# Substitutions in a nanobody against a Roadblock/LAMTOR2 domain-containing protein

The target was a Roadblock/LAMTOR2 domain-containing protein from Acidithiobacillus.

Target sequence: MRTKKMQSILAELNDGSADIDASAIISTEGLMLASAISGEVSEDRAGAVMASISSLADRAMREFKLGNLEQLVMKGRNGYALMIQAGEYAALIVIGYGDGPEWSLALLRSIPAAGAISDLLTPGFGWSMEGPVGIPQGSI

Starting nanobody, numbered sequentially rather than by an antibody scheme: QVQLQESGGGLVQAGGSLRLSCAASGSISSLYAITWYRQAPGKQREWVATMVTGIIPDYASSVEGRFTLSRDNAKNTVYLQMNSLKPEDTAVYYCNLFQDDVQYWGQGTQVTVSS

Here is the predicted structure of the unmutated complex.
């Protein structure tokens, strides 16, 4: 089940980095596909805020013809929020806390995780066994 | 395996500059982080600066504006340019490389800033 595999990827990511408070996967349309809350972050508020940021980031990349987003790093004094492109259909969101190098370690662990998510959501991965019926609705 | 060698430490008067080097040898991934830490006698090790491949460096507030990270990919070497040095910058400076979920440490280089 893709949802359970996505949940497992998020759980493993959170378990590997004690500073990570929440991770989530959102679609390019801004829909929450999976989430894992490790700390005190409100899932509803985090989802809404990060979906809005994702939408603005996509618009900025199109407006300025910068190509596809690869990573967005929001580094603050006390923590960070990461958005990492996971193929054509999703982005990995990571929120964590720390005033040191924690964001860099989280980023380096999150990039392989986004790759794994991309593999799960790629149309040929597990989708092509039945031809067109296996293609996700909206095929873009 | 990765090995790190710090160099460039020494004695300098307050207001002066030093350039530390962290040379990496062995199997270096295309995606890694280099972090400088420092430890003064009797104090806990503290973070100084971090550079992730392809990302703008990040600095501790105590050194921001005075220290600059840079990289020479051809030599697998990261530099910490330290300007406007203060006596409180006196410490052993350590280079750390993180790749593939493993941390590697150098032996450290002493920086001493005299008043």
């Amino acid at each position: 089940m893709r949802t359970k595999k996505m949940q497992s990827i998020l759980a493993e990511l959170n378990d590997g980095s004690a500073d990570i408070d929440a991770s989530a996967i959102i679609s390019t349309e801004g829909l929450m596909l999976a989430s894992a809350i490790s700390g005190e972050v409100s899932e509803d508020r985090a989802g809404a805020v990060m979906a809005s940021i994702s939408s603005l980031a996509d618009r900025a990349m199109r407006e300025f013809k910068l190509g596809n987003l690869e990573q967005l790093v929001m580094k603050g004094r006390n923590g960070y929020a990461l958005m990492i492109q996971a193929g054509e259909y999703a982005a990995l969101i990571v929120i964590g806390y720390g005033d040191g190098p924690e964001w860099s370690l989280a980023l380096l662990r999150s990039i392989p995780a986004a790759g794994a998510i991309s593999d799960l959501l790629t149309p040929g991965f597990g989708w092509s066994m039945e031809g067109p019926v296996g293609i996700p609705q909206g095929s873009i | 395996q990765v090995q790190l060698q710090e160099s460039g430490g020494g004695l300098v008067q307050a207001g002066g500059s030093l350039r530390l080097s962290c040379a990496a040898s062995g199997s270096i991934s295309s995606l890694y982080a280099i972090t400088w830490y420092r430890q003064a006698p009797g104090k806990q090790r503290e973070w100084v600066a971090t550079m992730v491949t392809g990302i703008i460096p990040d600095y501790a507030s105590s050194v921001e504006g005075r220290f600059t990270l840079s990289r020479d990919n051809a030599k697998n070497t990261v530099y910490l340019q330290m300007n406007s040095l203060k006596p409180e910058d006196t410490a052993v400076y350590y280079c750390n490389l993180f790749q593939d979920d493993v941390q590697y440490w150098g032996q450290g280089t002493q920086v001493t800033v005299s008043s």

All structures and binding effects described here were computed, not measured.

## Asp58Glu + Asp101Leu

The complex with the binder bearing Asp58Glu + Asp101Leu was predicted to be looser than with the starting design. In CDR2, Asp58 had formed a salt bridge with target Lys75 and a hydrogen bond to target Trp103, while Asp101 in CDR3 had paired with target Arg109. Leucine cannot replace that charge, but the mutant could not be placed reliably, and the two effects were not separable.

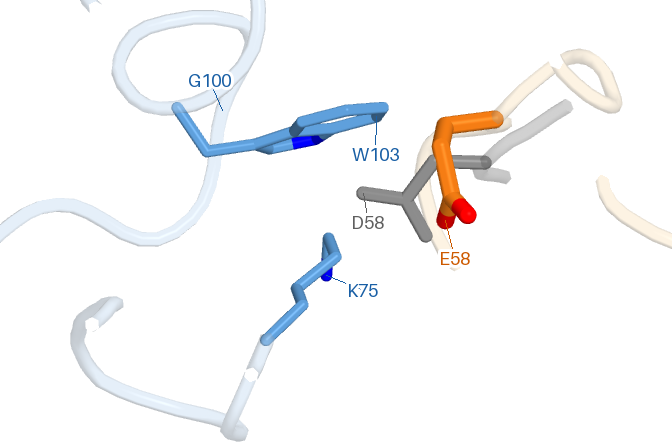
Asp58Glu, with the old side chain in gray, the new one in orange, and target Lys75, Gly100 and Trp103 in blue. In every panel, a dashed line is a polar contact in that particular model; a bond that most other predictions lack is treated as absent in the text.

## Asp101Gly

Of the running best and the Asp101Gly mutant, the better predicted binder was the running best, still the starting design. Glycine removed the carboxylate that had paired with target Arg109. No dependable model of the complex emerged, but losing that salt bridge was a plausible cause.

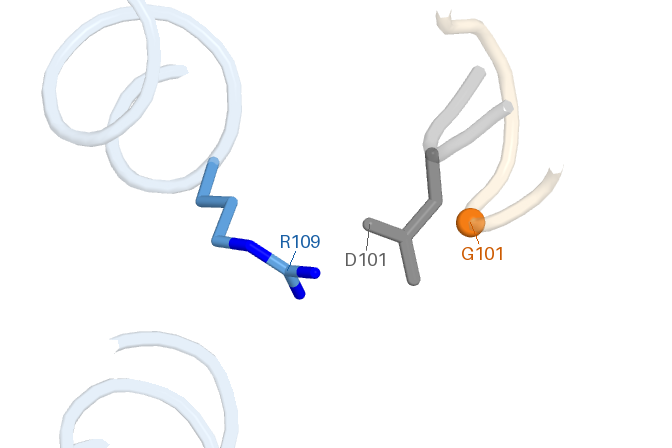
Asp101Gly beside target Arg109.

## Ile55Tyr

When Ile55Tyr was introduced, the modelled complex was tighter, and the mutant became the running best. Isoleucine at this CDR2 position had rested against target Trp103 alone. Tyrosine kept that contact, reached target Val73 and Leu107, and formed a hydrogen bond to target Gln71. A larger ring with a polar group appeared to suit this hydrophobic patch and its polar edge.

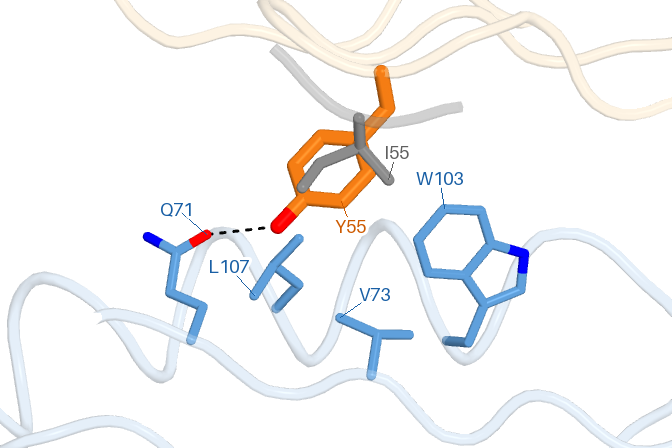
Ile55Tyr among target Gln71, Val73, Trp103 and Leu107.

## Thr35Asp

For Thr35Asp, the predicted outcome was a loss of affinity. Thr35 in CDR1 had only grazed target Pro101, and aspartate made similarly faint contact with target Pro101 and Ser104. The substitution may have partly buried a charge with no positive partner to offset it.

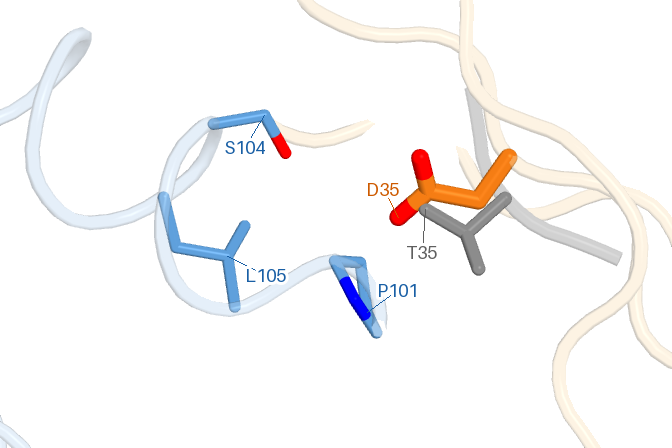
Thr35Asp near target Pro101, Ser104 and Leu105.

## Asp58Trp

With Asp58Trp, binding was expected to be poorer. Tryptophan lay against target Pro101, Trp103 and Ser104 and formed a hydrogen bond to the backbone of target Gly100. However, it gave up both the salt bridge with target Lys75 and the hydrogen bond to Trp103. The new contacts apparently did not repay that combined loss.

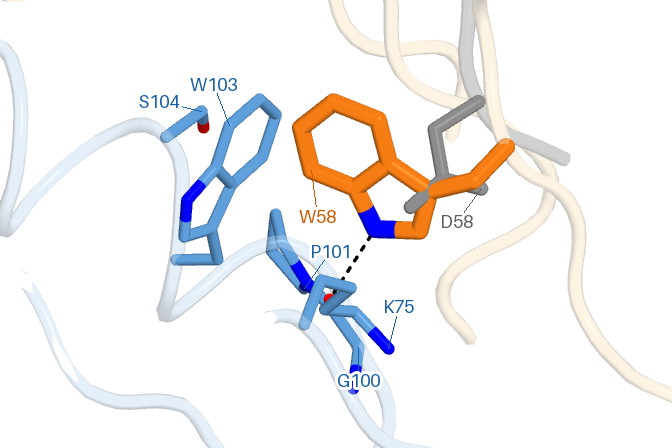
Asp58Trp with target Lys75, Gly100, Pro101, Trp103 and Ser104.

## Tyr32Phe

Carrying Tyr32Phe, the binder was essentially unchanged in predicted binding, so the running best kept tyrosine. Either ring at this CDR1 position merely brushed target Leu108, suggesting that the hydroxyl contributed little.

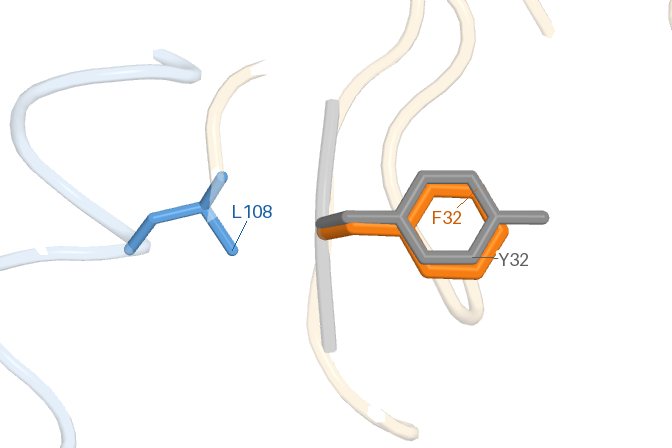
Tyr32Phe beside target Leu108.

## Phe98Tyr

The complex formed by the Phe98Tyr mutant was computed to be looser than that of the running best. Both rings at this CDR3 position sat against target Leu105, Leu108 and Arg109, so the contacts did not explain the difference. One possibility was that the added hydroxyl had to shed water near the leucines without gaining a hydrogen bond.

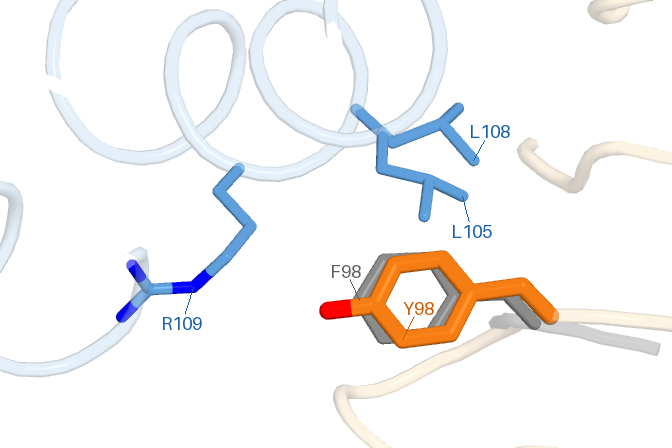
Phe98Tyr against target Leu105, Leu108 and Arg109.

## Asp101Tyr

Between the running best and the Asp101Tyr mutant, the prediction favored the running best. The salt bridge with target Arg109 gave way to glancing contact with that arginine and target Pro112. Aromatic bulk seemed a poor substitute for a complementary charge.

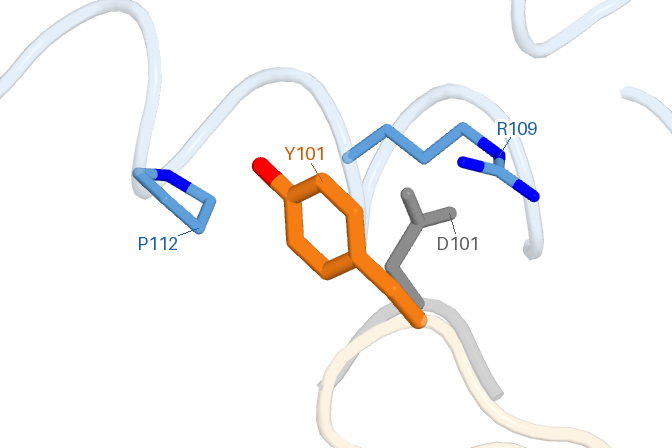
Asp101Tyr near target Arg109 and Pro112.

## Tyr32Asn + Ile56Pro

Introducing Tyr32Asn + Ile56Pro tightened the predicted complex, and both substitutions entered the running best. The contacts offered no explanation: binder position 32 still only skimmed target Leu108, and position 56 in CDR2 had no lasting contact before or after. Proline restricts the backbone and might have steadied the loop next to Tyr55, but neither substitution was tested alone.

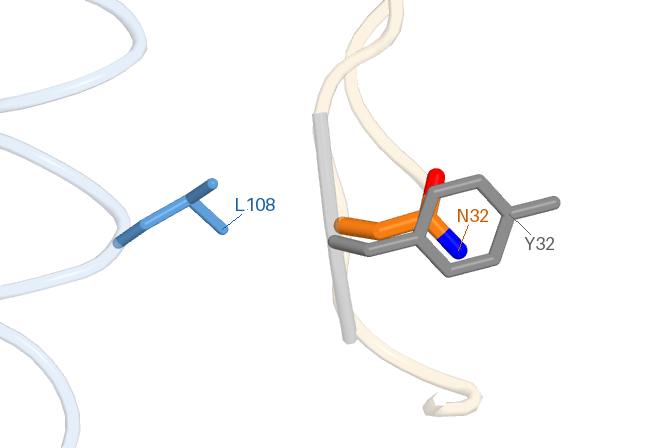
Tyr32Asn beside target Leu108.

## Thr50Lys + Val52Trp

The predicted result of Thr50Lys + Val52Trp was a large loss of affinity. In CDR2, Thr50 had lightly touched target Pro101 and Ser104, while Val52 had nestled against target Trp103, Ser104 and Leu108. The mutant had no trustworthy placement on the target. Both new side chains were larger and one was charged, so crowding or charge burial could have been responsible.

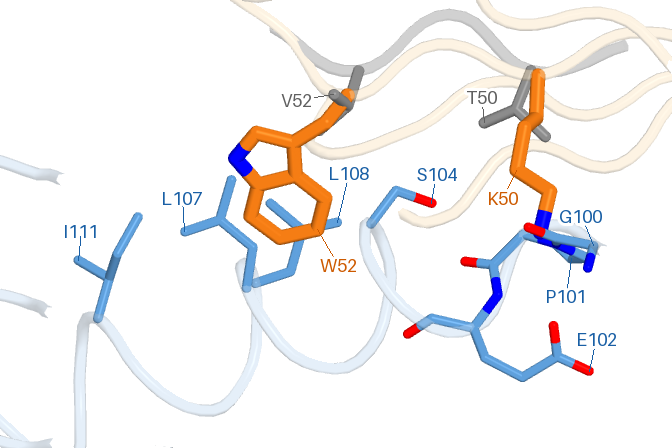
Thr50Lys + Val52Trp laid onto the earlier design's pose, with target residues including Pro101, Ser104, Leu107 and Leu108.

## Tyr55Gly

Once Tyr55Gly was made, binding was expected to be far poorer. Glycine lost the hydrogen bond to target Gln71 and the packing against target Val73, Trp103 and Leu107. Binder Leu31 gained contact with target Pro112, evidently without compensating. The size of the loss suggested that the side chain at position 55 was an anchor.

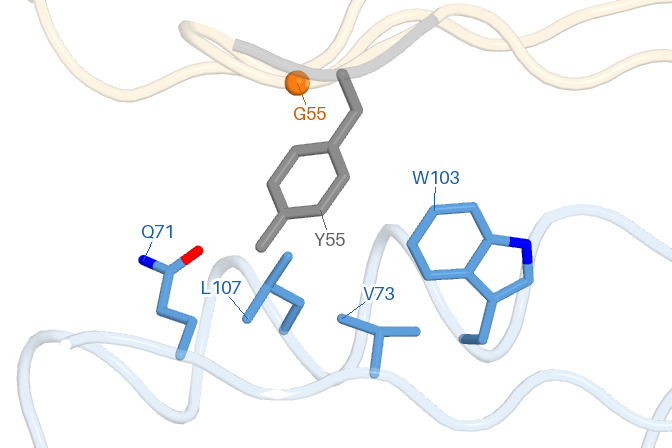
Tyr55Gly with target Gln71, Val73, Trp103 and Leu107.

## Tyr55Gln + Asp101Trp

Bearing Tyr55Gln + Asp101Trp, the binder was severely impaired in predicted binding, and its position on the target was uncertain. The pair removed both the ring that had covered the patch around target Trp103 and the charge that had faced target Arg109. Other substitutions at each position had been unfavorable alone, so both may have contributed.

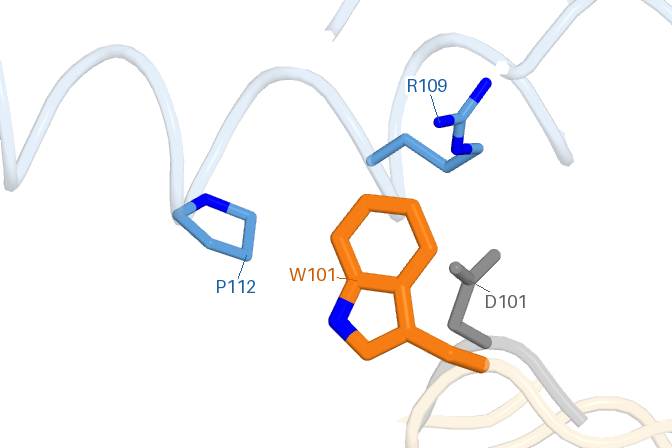
Asp101Trp laid onto the earlier design's pose, near target Arg109 and Pro112.

## Leu31Val

The complex with the Leu31Val mutant was predicted to be much looser than with the running best. Leu31 in CDR1 had leaned on target Leu108 and Ile111. Valine is shorter and branches next to the backbone, so it may have fallen short of that surface or disturbed the loop. Without a reliable model of the complex, the cause stayed open.

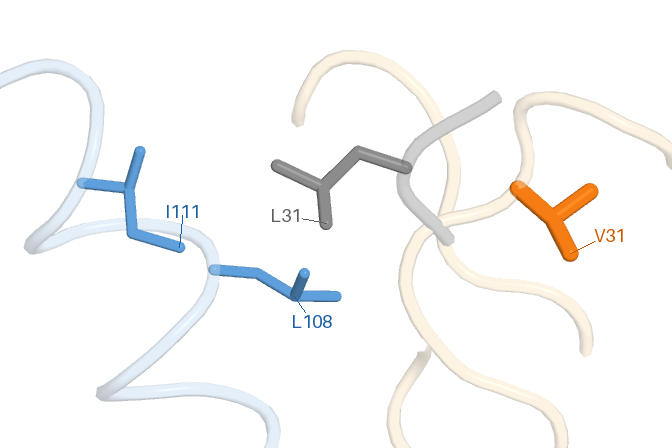
Leu31Val laid onto the earlier design's pose, near target Leu108 and Ile111.

## Tyr55Trp

Of the running best and the Tyr55Trp mutant, the stronger computed binder was the mutant, which was carried forward. Tryptophan kept the hydrogen bond to target Gln71 and the packing against target Val73, Trp103 and Leu107. The partners were the same and so did not account for the gain, although the broader indole may have covered them more fully.

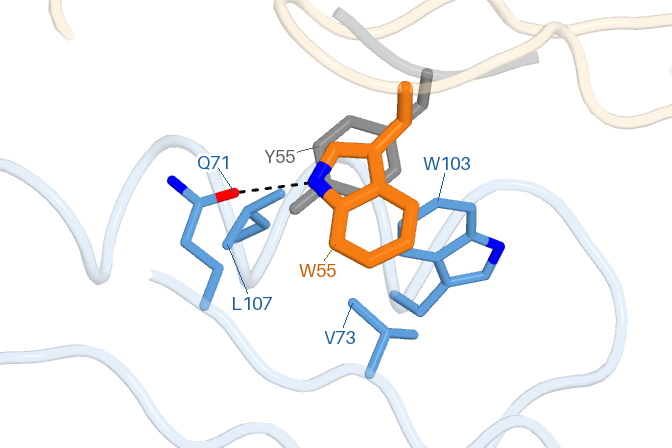
Tyr55Trp among target Gln71, Val73, Trp103 and Leu107.

## Asp101Thr

When Asp101Thr was introduced, the modelled complex was weaker. Threonine made only marginal contact with target Arg109, where aspartate had formed a salt bridge. As threonine is polar and similar in size, this again pointed to the importance of the negative charge.

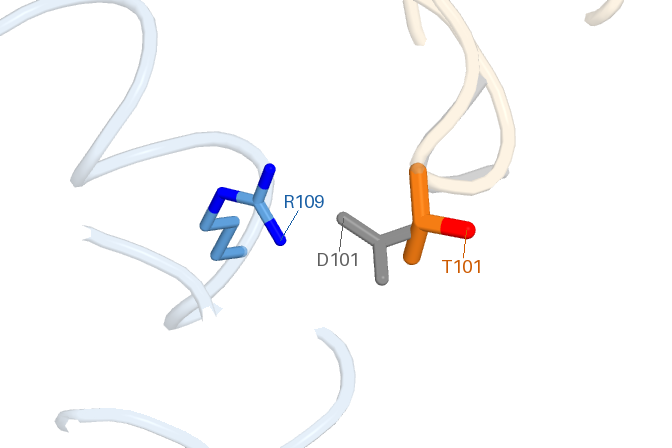
Asp101Thr beside target Arg109.

## Leu31Glu + Asp58Tyr

For Leu31Glu + Asp58Tyr, the prediction was a gain of affinity, and the pair joined the running best. Tyr58 gave up the salt bridge with target Lys75 but kept the packing and hydrogen bond with target Trp103, adding hydrogen bonds to target Ser104 and the Gly100 backbone. Leu31 had rested on target Ile111, whereas Glu31 only grazed it and Leu108. Elsewhere, binder Trp47 gained contact with target Asp99 and binder Thr50 with target Pro101, while binder Trp55 lost its packing against target Leu107.

Unlike tryptophan earlier, tyrosine at position 58 preserved the hydrogen bond to Trp103, which might explain the different outcomes. However, the running best had changed in between and Glu31 came along, so neither substitution could take sole credit.

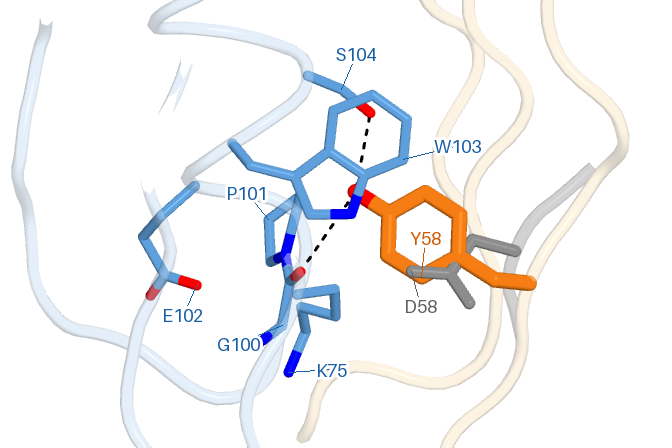
Asp58Tyr with target residues including Lys75, Gly100, Trp103 and Ser104.

## Asn32Gln

With Asn32Gln, binding was expected to be comparable, and the running best kept asparagine. Both amides made only slight contact with target Leu108, as the aromatic residues had, consistent with a peripheral position.

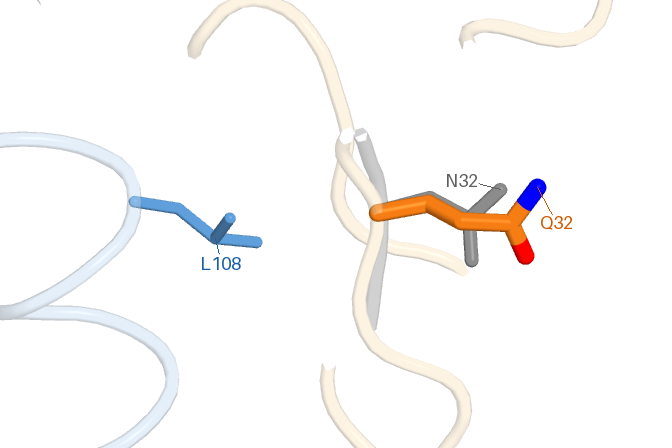
Asn32Gln beside target Leu108.

## Tyr58Phe + Asp101Glu

Carrying Tyr58Phe + Asp101Glu, the binder was greatly impaired in predicted binding relative to the running best. Phenylalanine lacked the hydroxyl of Tyr58, a residue that had formed hydrogen bonds with target Gly100, Trp103 and Ser104. Glutamate kept the charge that had paired with target Arg109, but on a longer side chain. Either change could have upset precise polar geometry, though no credible arrangement of the complex was obtained to show how.

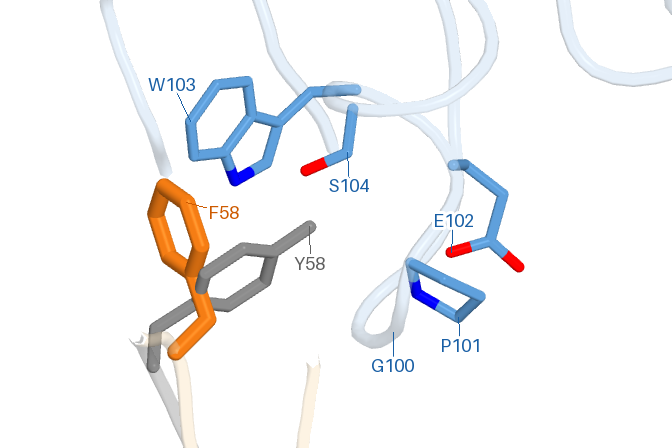
Tyr58Phe laid onto the earlier design's pose, with target residues including Gly100, Trp103 and Ser104.

## Leu31Glu + Tyr32Asn + Ile55Trp + Ile56Pro + Asp58Tyr

The best design overall carried these five substitutions. It was predicted to bind far better than the starting nanobody, and its interface was modelled with confidence.

Final sequence: QVQLQESGGGLVQAGGSLRLSCAASGSISSENAITWYRQAPGKQREWVATMVTGWPPYYASSVEGRFTLSRDNAKNTVYLQMNSLKPEDTAVYYCNLFQDDVQYWGQGTQVTVSS

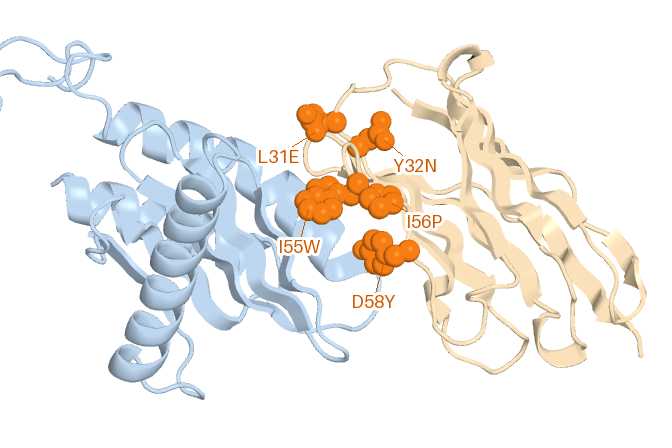
The whole final complex, with the target in pale blue, the binder in pale orange and the side chains that differ from the start as orange spheres.

## What the predictions favored

The predictions favored hydrophobic coverage of the target's helical surface from Pro101 to Arg109, combined with well-placed polar groups. Binder position 55 did best with a large aromatic residue able to form a hydrogen bond to target Gln71 while covering Val73 and Trp103: tryptophan surpassed tyrosine, which surpassed isoleucine and glycine. Binder position 101 favored aspartate opposite target Arg109. At binder position 58, tyrosine, adopted together with Glu31, supplied hydrogen bonds to target Gly100, Trp103 and Ser104.

The remaining packing came from original residues. Framework Trp47 lay over target Asp99, Gly100 and Pro101, and binder Thr50 also met Pro101. The binder's compact Val52 fitted against target Trp103, Ser104, Leu107 and Leu108, and its nonpolar Phe98 against target Leu105, Leu108 and Arg109.

The predictions argued against uncharged residues at binder position 101, glycine at 55, tryptophan at 58, a hydroxyl on the ring at 98, aspartate at 35 and valine at 31. They also strongly disfavored Thr50Lys + Val52Trp, Tyr55Gln + Asp101Trp and the seemingly conservative Tyr58Phe + Asp101Glu, each judged only as a pair.